# Fitting a minibinder to a HAD family phosphatase

Exposed aromatic rings, charged side chains and polar loops sit close together at this site on a HAD family phosphatase from Pigmentibacter. A binder has to cover the greasy parts while repaying the polar groups for the water it displaces. Here a 74-residue minibinder is mutated step by step, each variant being compared with the parent sequence, the best design so far. All structures and binding effects come from computation, not measurement.

The target, possibly one domain of the protein: MEKKHIIFDFNGVIVDDEKIHFLSSQLALKEIFNHDLSQELYFKFFIGRTNEKAFEDYFKMLDIDSSIAEIIKIKNKIYMQLVETENVAIPSTISFIRKYKNDFSYSVVSGASKNEIWFHLKKLGIENLFLNILSCEDITESKPSPQGFLKAINLSHIPANQTVIIEDSISGVRAAKAANTFCIALTTSHTKEELHQADIVVSELNISCFNFD

The starting binder: MDERTVERLERMPAEEIRRFVDRLDNEELDRLLSLVRIVHGDGLAEEDAQALVDALLRKYARVGRLDRMFKGVR

Co-folded model of the target and the binder:
């Protein structure tokens, strides 16, 4: 079946910004509490979780009775300052998007905020290449629910059997398969074995992944 | 080692989990991490897995490979 629509996840697919999220959380905690967040504790409390849940549980562990909203506001300010000068784009994905923009319709589906996604897309000069950009503000059920992917498929008017989803997470791959949609997984954050439910697993996105006959 | 290994370890006392993980070589350690992710998903902050995750974190830190827990490719 000829593919006409590509839905991209954002973090781990278009940008690789986990280290910036770590550094911004670390600097926020240092600034407010003079507390040194270790990489070990970042992994334990923050990876795979919302800022709200992560800081809530971390503050509970530290016996800190302080504003979650305040620390998140400061973390986000620092994050935005850091990404202005850092190149976090995943080069193979960006090259693919630019090269094949006339061959496919593109969408984004992500649990990241609208502001985060749009900042990066504008910085890369590709914001106008996307038919639909769905952020956490557009989605009520997080991955592994297929809700976000199904919404993008519906809005595109291109059926699932002509659509490919690009992911890097276990929950994202599961969401794509629950949407009955072909899934290419990138090994940004997980091994091939961890991503085994995807139809194809590669380290870098390339056009050979789209040879279906 | 398979997904049932994760289930068995999670029912063990924390000190037994630590001893099991401490014996692992790097290949076995990476395999166990992958199995935990397959069982529990992307995040490792699940309440039922805490003693096992703590043992993994301790071991990776000790062998200087904690950064491996963030990456998908060797």

## Step 1: p.Gly72Leu

The binder's Gly72 lies in a loop, grazing the target from Thr187 to Thr191. Following p.Gly72Leu, the complex shows impaired predicted binding, so the parent stays. Leucine only brushes the target's Ser189, the pose shifts, and the binder's Leu66 and Phe70 leave the target's Gln39. A side chain may be hard to accommodate here.

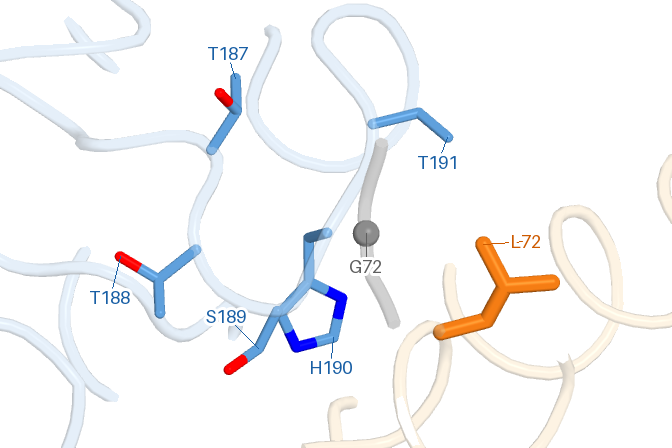
Close-up of p.Gly72Leu and target residues Thr187 to Thr191, with the old side chain gray, the new one orange and the target blue. Dashes in these pictures mark polar contacts in a single prediction; some don't hold up in repeat predictions, and the text doesn't count them.

## Step 2: p.Gly41Val and p.Ala45Thr

In the binder's loop between helices 3 and 4, Gly41 skims the target's Ile170 and Ala45 rests against its Arg49. Introduced together, the mutations give a severely compromised predicted affinity and are dropped. No reliable pose emerges. Both add β-branched side chains, which could strain the loop, but their effects cannot be separated.

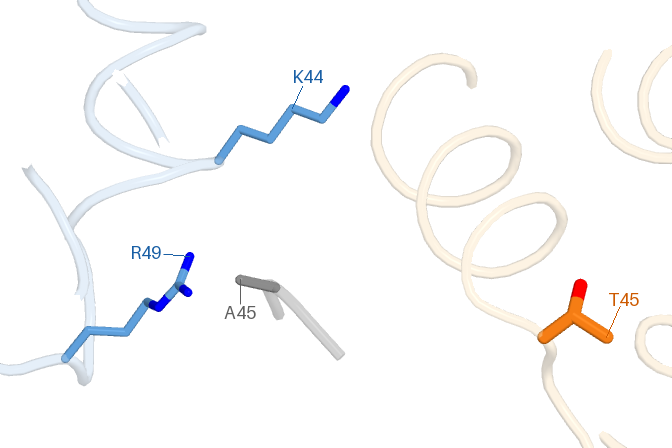
p.Ala45Thr, laid onto the earlier pose, with target Lys44 and Arg49.

## Step 3: p.Leu33Gly and p.Gln50Val

The binder's Leu33, in helix 3, lightly touches the target's Glu194, and Gln50, in helix 4, grazes its Lys44. The predicted change in binding is a large decrease, and the parent stands. The complex has no dependable pose. Glycine and valine both favor helices less than the residues they replace, so either may be responsible.

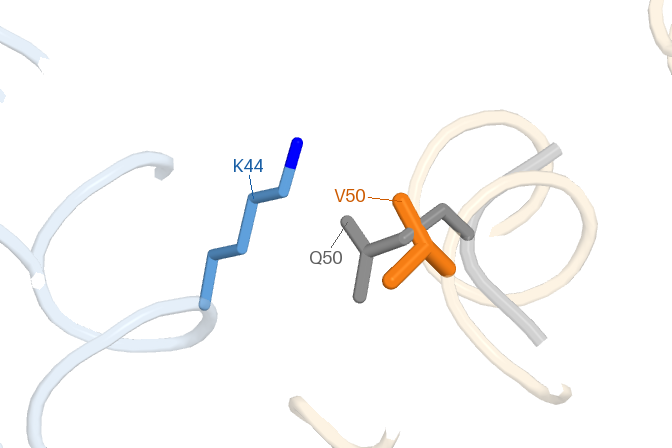
p.Gln50Val with target Lys44.

## Step 4: p.Ser34Tyr

Ser34, in binder helix 3, nestles against the target's Glu194 and hydrogen-bonds to it. If tested, p.Ser34Tyr is expected to come out far behind the parent, which is retained. The model finds no convincing pose. Tyrosine keeps a hydroxyl, but its ring probably cannot fit where serine does.

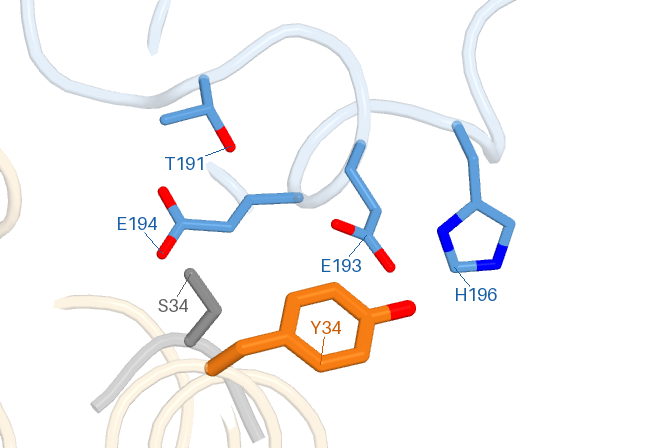
p.Ser34Tyr with target Thr191, Glu193, Glu194 and His196.

## Step 5: p.Leu33Phe, p.Tyr60Met and p.Ala61Glu

The binder's Leu33 grazes the target's Glu194, while Tyr60 and Ala61, in helix 4, make no lasting target contact. With these mutations, the binder is predicted to bind more avidly, and it becomes the parent.

Neither Phe33 nor Met60 steadily touches the target in this model, and Glu61 sits near the like-charged target Glu40. The pose shifts, however: binder Arg37 hydrogen-bonds to target His190, binder Ile38 meets target Glu193, and binder Arg58 forms a salt bridge with target Glu40. The benefit may come from this reseating, with no single mutation earning the credit.

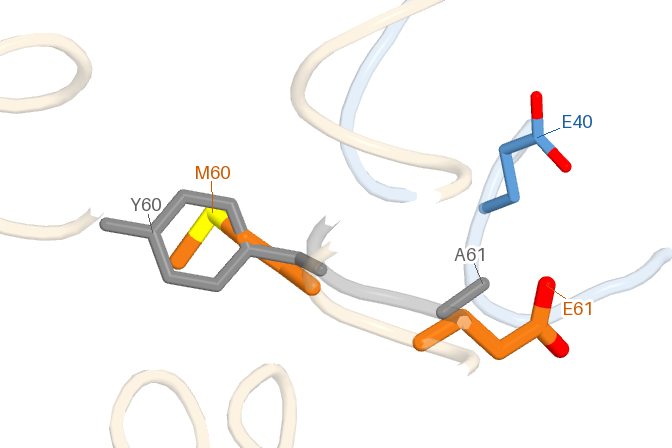
p.Ala61Glu and p.Tyr60Met with target Glu40.

## Step 6: p.Asp54Gln

Asp54, in binder helix 4, forms a salt bridge with the target's Lys44 while lying near its Glu40. Following p.Asp54Gln, modelled binding is impaired, and aspartate stays. Glutamine merely brushes Glu40. The lost attraction to the lysine apparently outweighs any relief from repulsion.

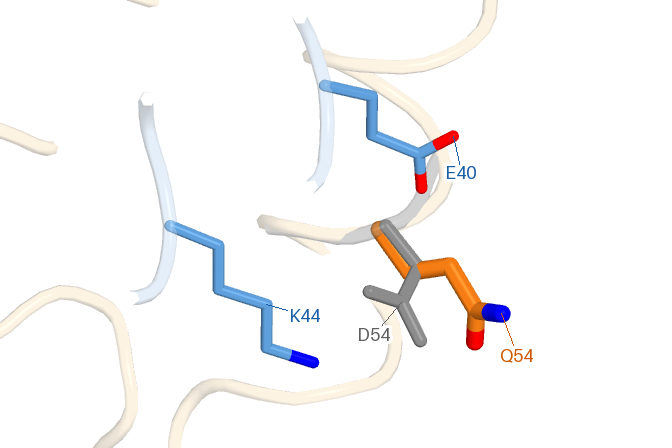
p.Asp54Gln with target Glu40 and Lys44.

## Step 7: p.Asn26Ser and p.Glu46Asp

Neither the binder's Asn26, in helix 3, nor its loop residue Glu46 holds a steady contact with the target. Together, the mutations give an improved predicted affinity, and both carry forward. Ser26 remains out of contact, while Asp46 forms a salt bridge with the target's Arg49, despite the target's nearby Asp57. The shorter acid may position its charge better, though it is not tested alone.

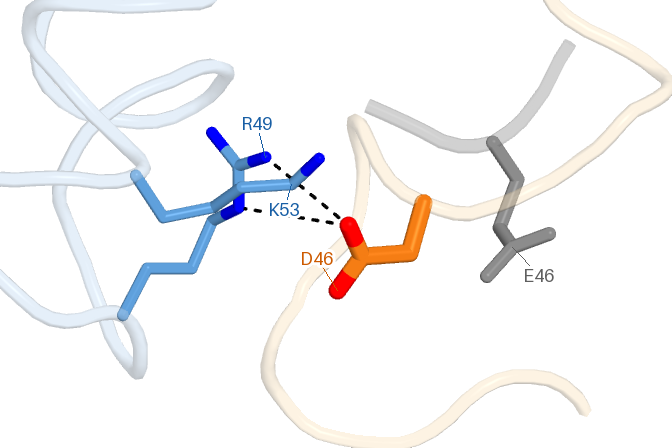
p.Glu46Asp with target Arg49 and Lys53.

## Step 8: p.Arg31Leu, p.Asp46Asn and p.Gln50Met

The binder's Arg31, in helix 3, pairs with the target's Glu193, and Asp46 pairs with its Arg49. Binder Gln50 now hydrogen-bonds to target Lys44. Computed binding drops sharply with these mutations, so none is kept. Leu31 and Asn46 lose touch with the target, and Met50 only skims Lys44. The combined loss of polar pairings is the likely cause.

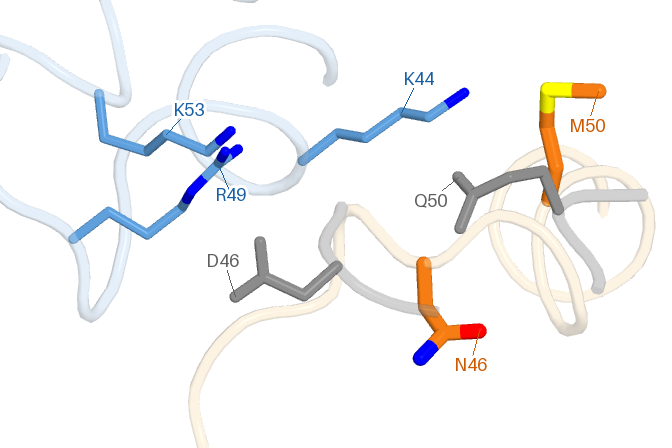
p.Asp46Asn and p.Gln50Met with target Lys44, Arg49 and Lys53.

## Step 9: p.Gln50Arg

Here the binder's Gln50, hydrogen-bonded to the target's Lys44, changes alone. In a test, p.Gln50Arg would be expected to finish well behind the parent, which stays. Arginine puts positive charge beside the lysine, and binder Asp42 loses its hydrogen bonds to the backbone of target Ile170 and Ser171. Replacing a hydrogen bond with repulsion seems to unsettle the neighboring binder loop.

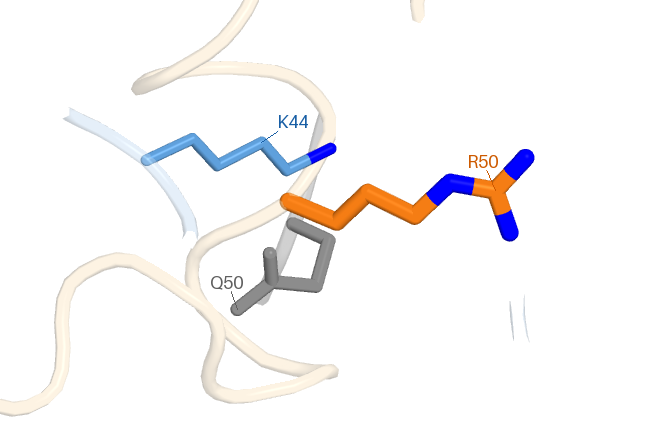
p.Gln50Arg with target Lys44.

## Step 10: p.Leu66Ile and p.Asp67Glu

In binder helix 5, Leu66 leans on the target's Gln39 and Phe43, and Asp67 hydrogen-bonds to that glutamine. The variant is predicted to bind much less avidly and is set aside. Ile66 trades Phe43 for the target's Glu40, Glu67 loses the hydrogen bond, and binder Arg37 no longer packs against target Phe43 or Glu194. Shape and reach appear to matter even when the chemistry is conserved.

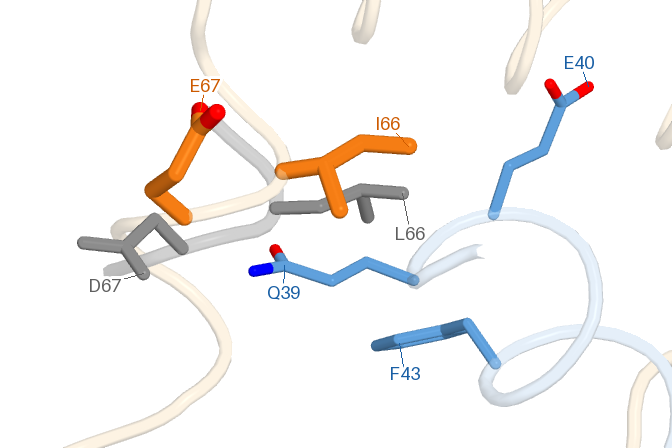
p.Leu66Ile and p.Asp67Glu with target Gln39, Glu40 and Phe43.

## Step 11: p.Asp42Glu and p.Glu61Lys

The binder's loop residue Asp42 hydrogen-bonds to the backbone of target Ile170 and Ser171, and to the side chains of target Ser171 and His190. Binder Glu61 bonds to the backbone of target Gln39, beside Glu40. Following both mutations, predicted binding is impaired, and the parent remains.

Of that network, Glu42 keeps only a bond to Ser171. Lys61 gains a salt bridge with target Glu40, but binder Arg58 loses its own. The longer acid probably fits poorly, while the lysine may simply take over an existing partner.

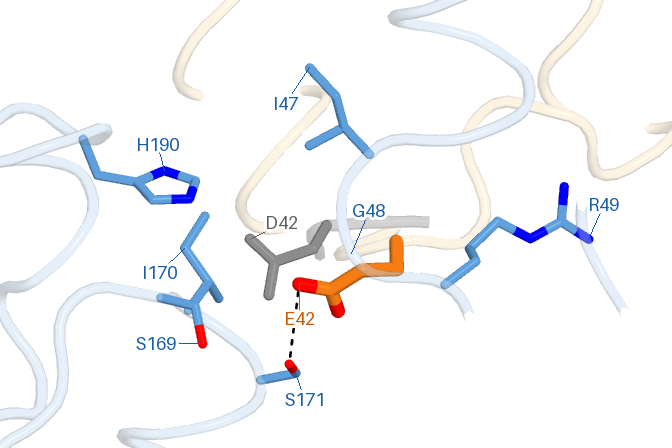
p.Asp42Glu with target Gly48, Ile170, Ser171 and His190.

## Step 12: p.Phe33Leu and p.Gly72Pro

In the current parent, Phe33 packs against the target's Phe43, and Gly72 grazes its Asp16 and Thr188. Introduced together, the mutations compromise predicted affinity and are discarded. Leu33 loses the aromatic contact. Pro72 lies along the target from Thr187 to Thr191, but binder Arg37 loses its hydrogen bonds to that same loop. Proline may be crowding out a more useful partner, though the missing ring could matter too.

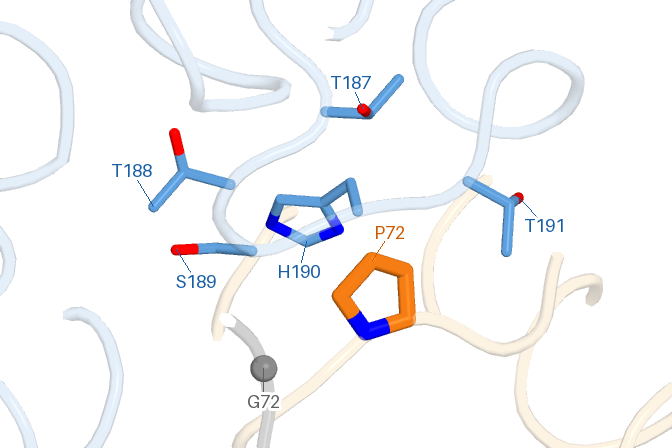
p.Gly72Pro with target Thr187 to Thr191, the old binder laid onto the new pose.

## Step 13: p.Arg37Tyr

From binder helix 3, Arg37 packs against the target's Phe43, forms a salt bridge with its Glu194, and hydrogen-bonds to its His190 and Ser189 backbone. The computed effect of p.Arg37Tyr is a large loss of binding, so arginine stays. No trustworthy pose is found. A rigid, neutral ring presumably cannot replace a flexible cation that links these patches.

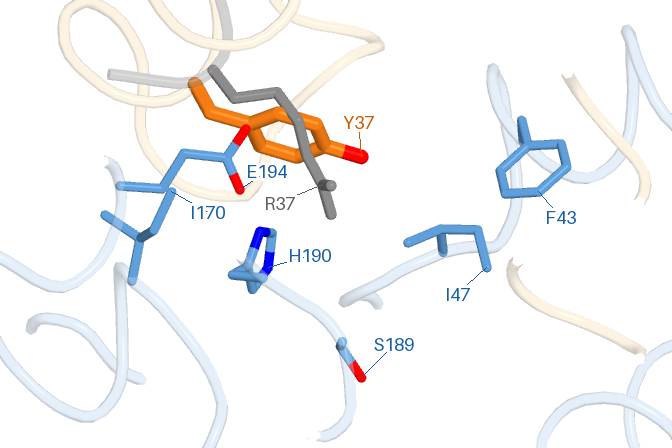
p.Arg37Tyr with target Phe43, Ser189, His190 and Glu194.

## Step 14: p.Asp42Leu and p.Met69Arg

The binder's Asp42 bonds to the target's Ile170, Ser171 and His190, while Met69, in helix 5, rests on its Phe43. If tested, this pair is predicted to fall far behind, leaving the parent in place. Leu42 gives up the hydrogen bonds and touches target Pro144 instead. Arg69 stays on Phe43 and adds a salt bridge with target Glu194, but binder Arg37 and Leu44 leave the ring. The new bridge apparently cannot offset these losses.

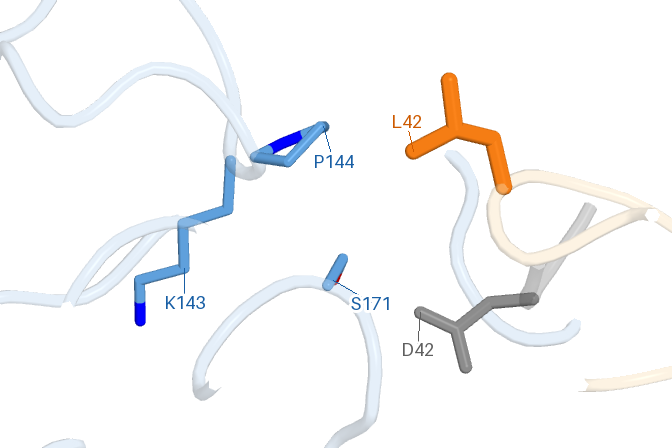
p.Asp42Leu with target Lys143, Pro144 and Ser171, the old binder laid onto the new pose.

## Step 15: p.Gln50Asp

The binder's Gln50 still hydrogen-bonds to the target's Lys44. With p.Gln50Asp, the binder is expected to bind less avidly, so glutamine is kept. Aspartate does form a salt bridge with Lys44, but binder Arg37 loses packing on target Phe43 and Glu194, and binder Glu61 loses its bond to target Gln39. Since both charges fare worse here, glutamine's length and neutral amide may suit the overall pose best.

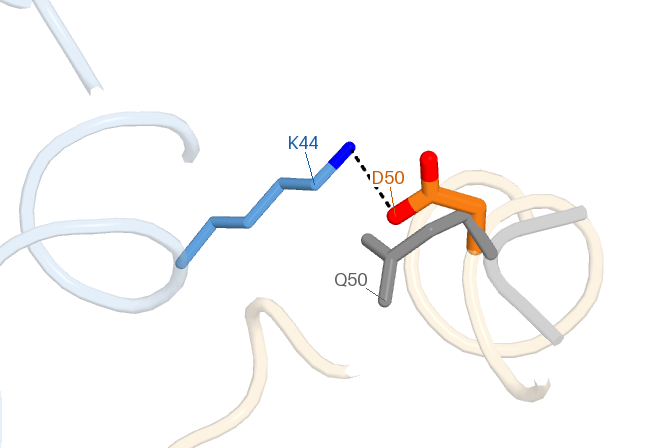
p.Gln50Asp with target Lys44.

## Step 16: p.Glu47Gly

Glu47, in the binder loop before helix 4, has no persistent target contact. Following p.Glu47Gly, the complex shows improved predicted binding, and this becomes the parent. Glycine makes no steady contact either, but binder Ala45 and Asp46 now pack against target Arg49, and binder Phe70 against target Ile47. Extra backbone freedom may let the loop settle closer.

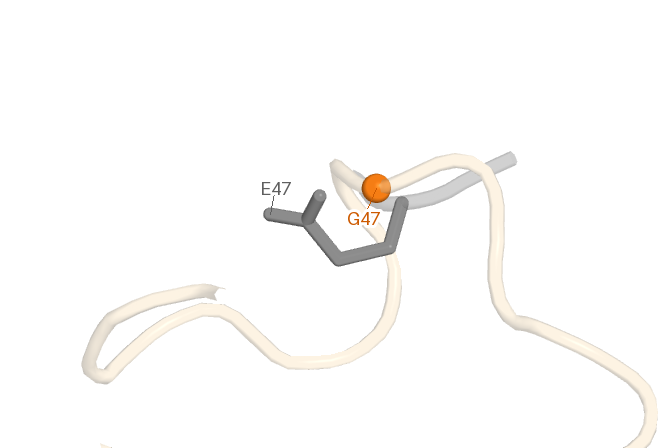
p.Glu47Gly, with no target residue close enough to be drawn.

## Step 17: p.Met69Phe

The binder's Met69 lies against the target's Phe43. Introduced into the binder, p.Met69Phe gives an improved modelled affinity and is kept. Phe69 has the same partner, so the contacts alone do not explain the gain. A rigid aromatic ring may fit Phe43 more snugly than flexible methionine.

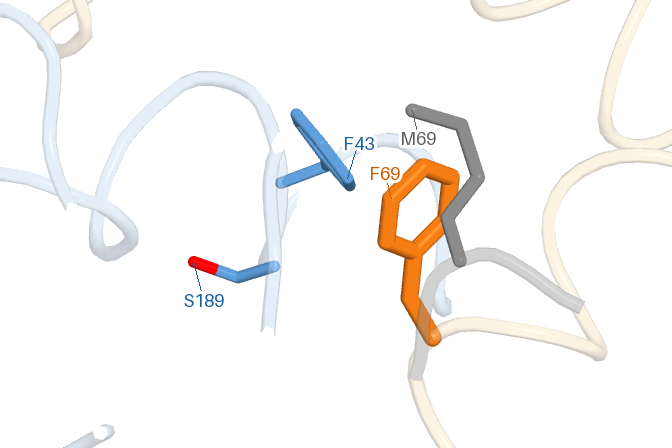
p.Met69Phe with target Phe43 and Ser189.

## What the target asks of a binder

The best design carries p.Asn26Ser, p.Leu33Phe, p.Glu46Asp, p.Glu47Gly, p.Tyr60Met, p.Ala61Glu and p.Met69Phe. It is predicted to bind far better than the starting binder, with a confidently modelled interface.

Its sequence: MDERTVERLERMPAEEIRRFVDRLDSEELDRLFSLVRIVHGDGLADGDAQALVDALLRKMERVGRLDRFFKGVR

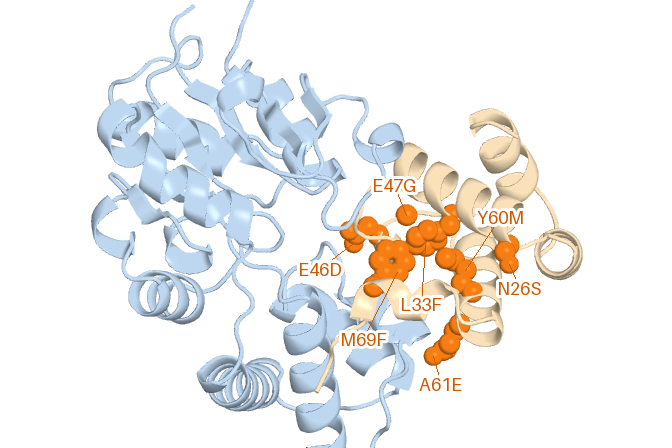
The final complex, with the target pale blue, the binder pale orange and side chains that differ from the start as orange spheres.

The predictions favor surrounding the target's Phe43 with aromatic and aliphatic side chains, supplied here by binder Phe33, Leu44, Leu57, Leu66, Phe69 and Phe70. Beside that cluster, they favor arginine at binder position 37 to reach the target's Ser189, His190 and Glu194, a small polar residue at 34, and a short acid at 42 for the target's Ile170 and Ser171 backbone.

The target's Lys44 is best served in these models by binder Asp54 and neutral Gln50, and its Arg49 by binder Asp46, with glycine next door at 47. The binder's Arg31 and Asp67 add polar links to the target's Glu193 and Gln39, though neither is tested alone.

The predictions disfavor bulky rings at binder positions 34 and 37, charge at 50, and replacing Gly72. Combinations that add β-branching at 41 and 45, or alter Leu66 and Asp67, also fare poorly. A new salt bridge or a broader contact appears to help only when the rest of the interface stays in place.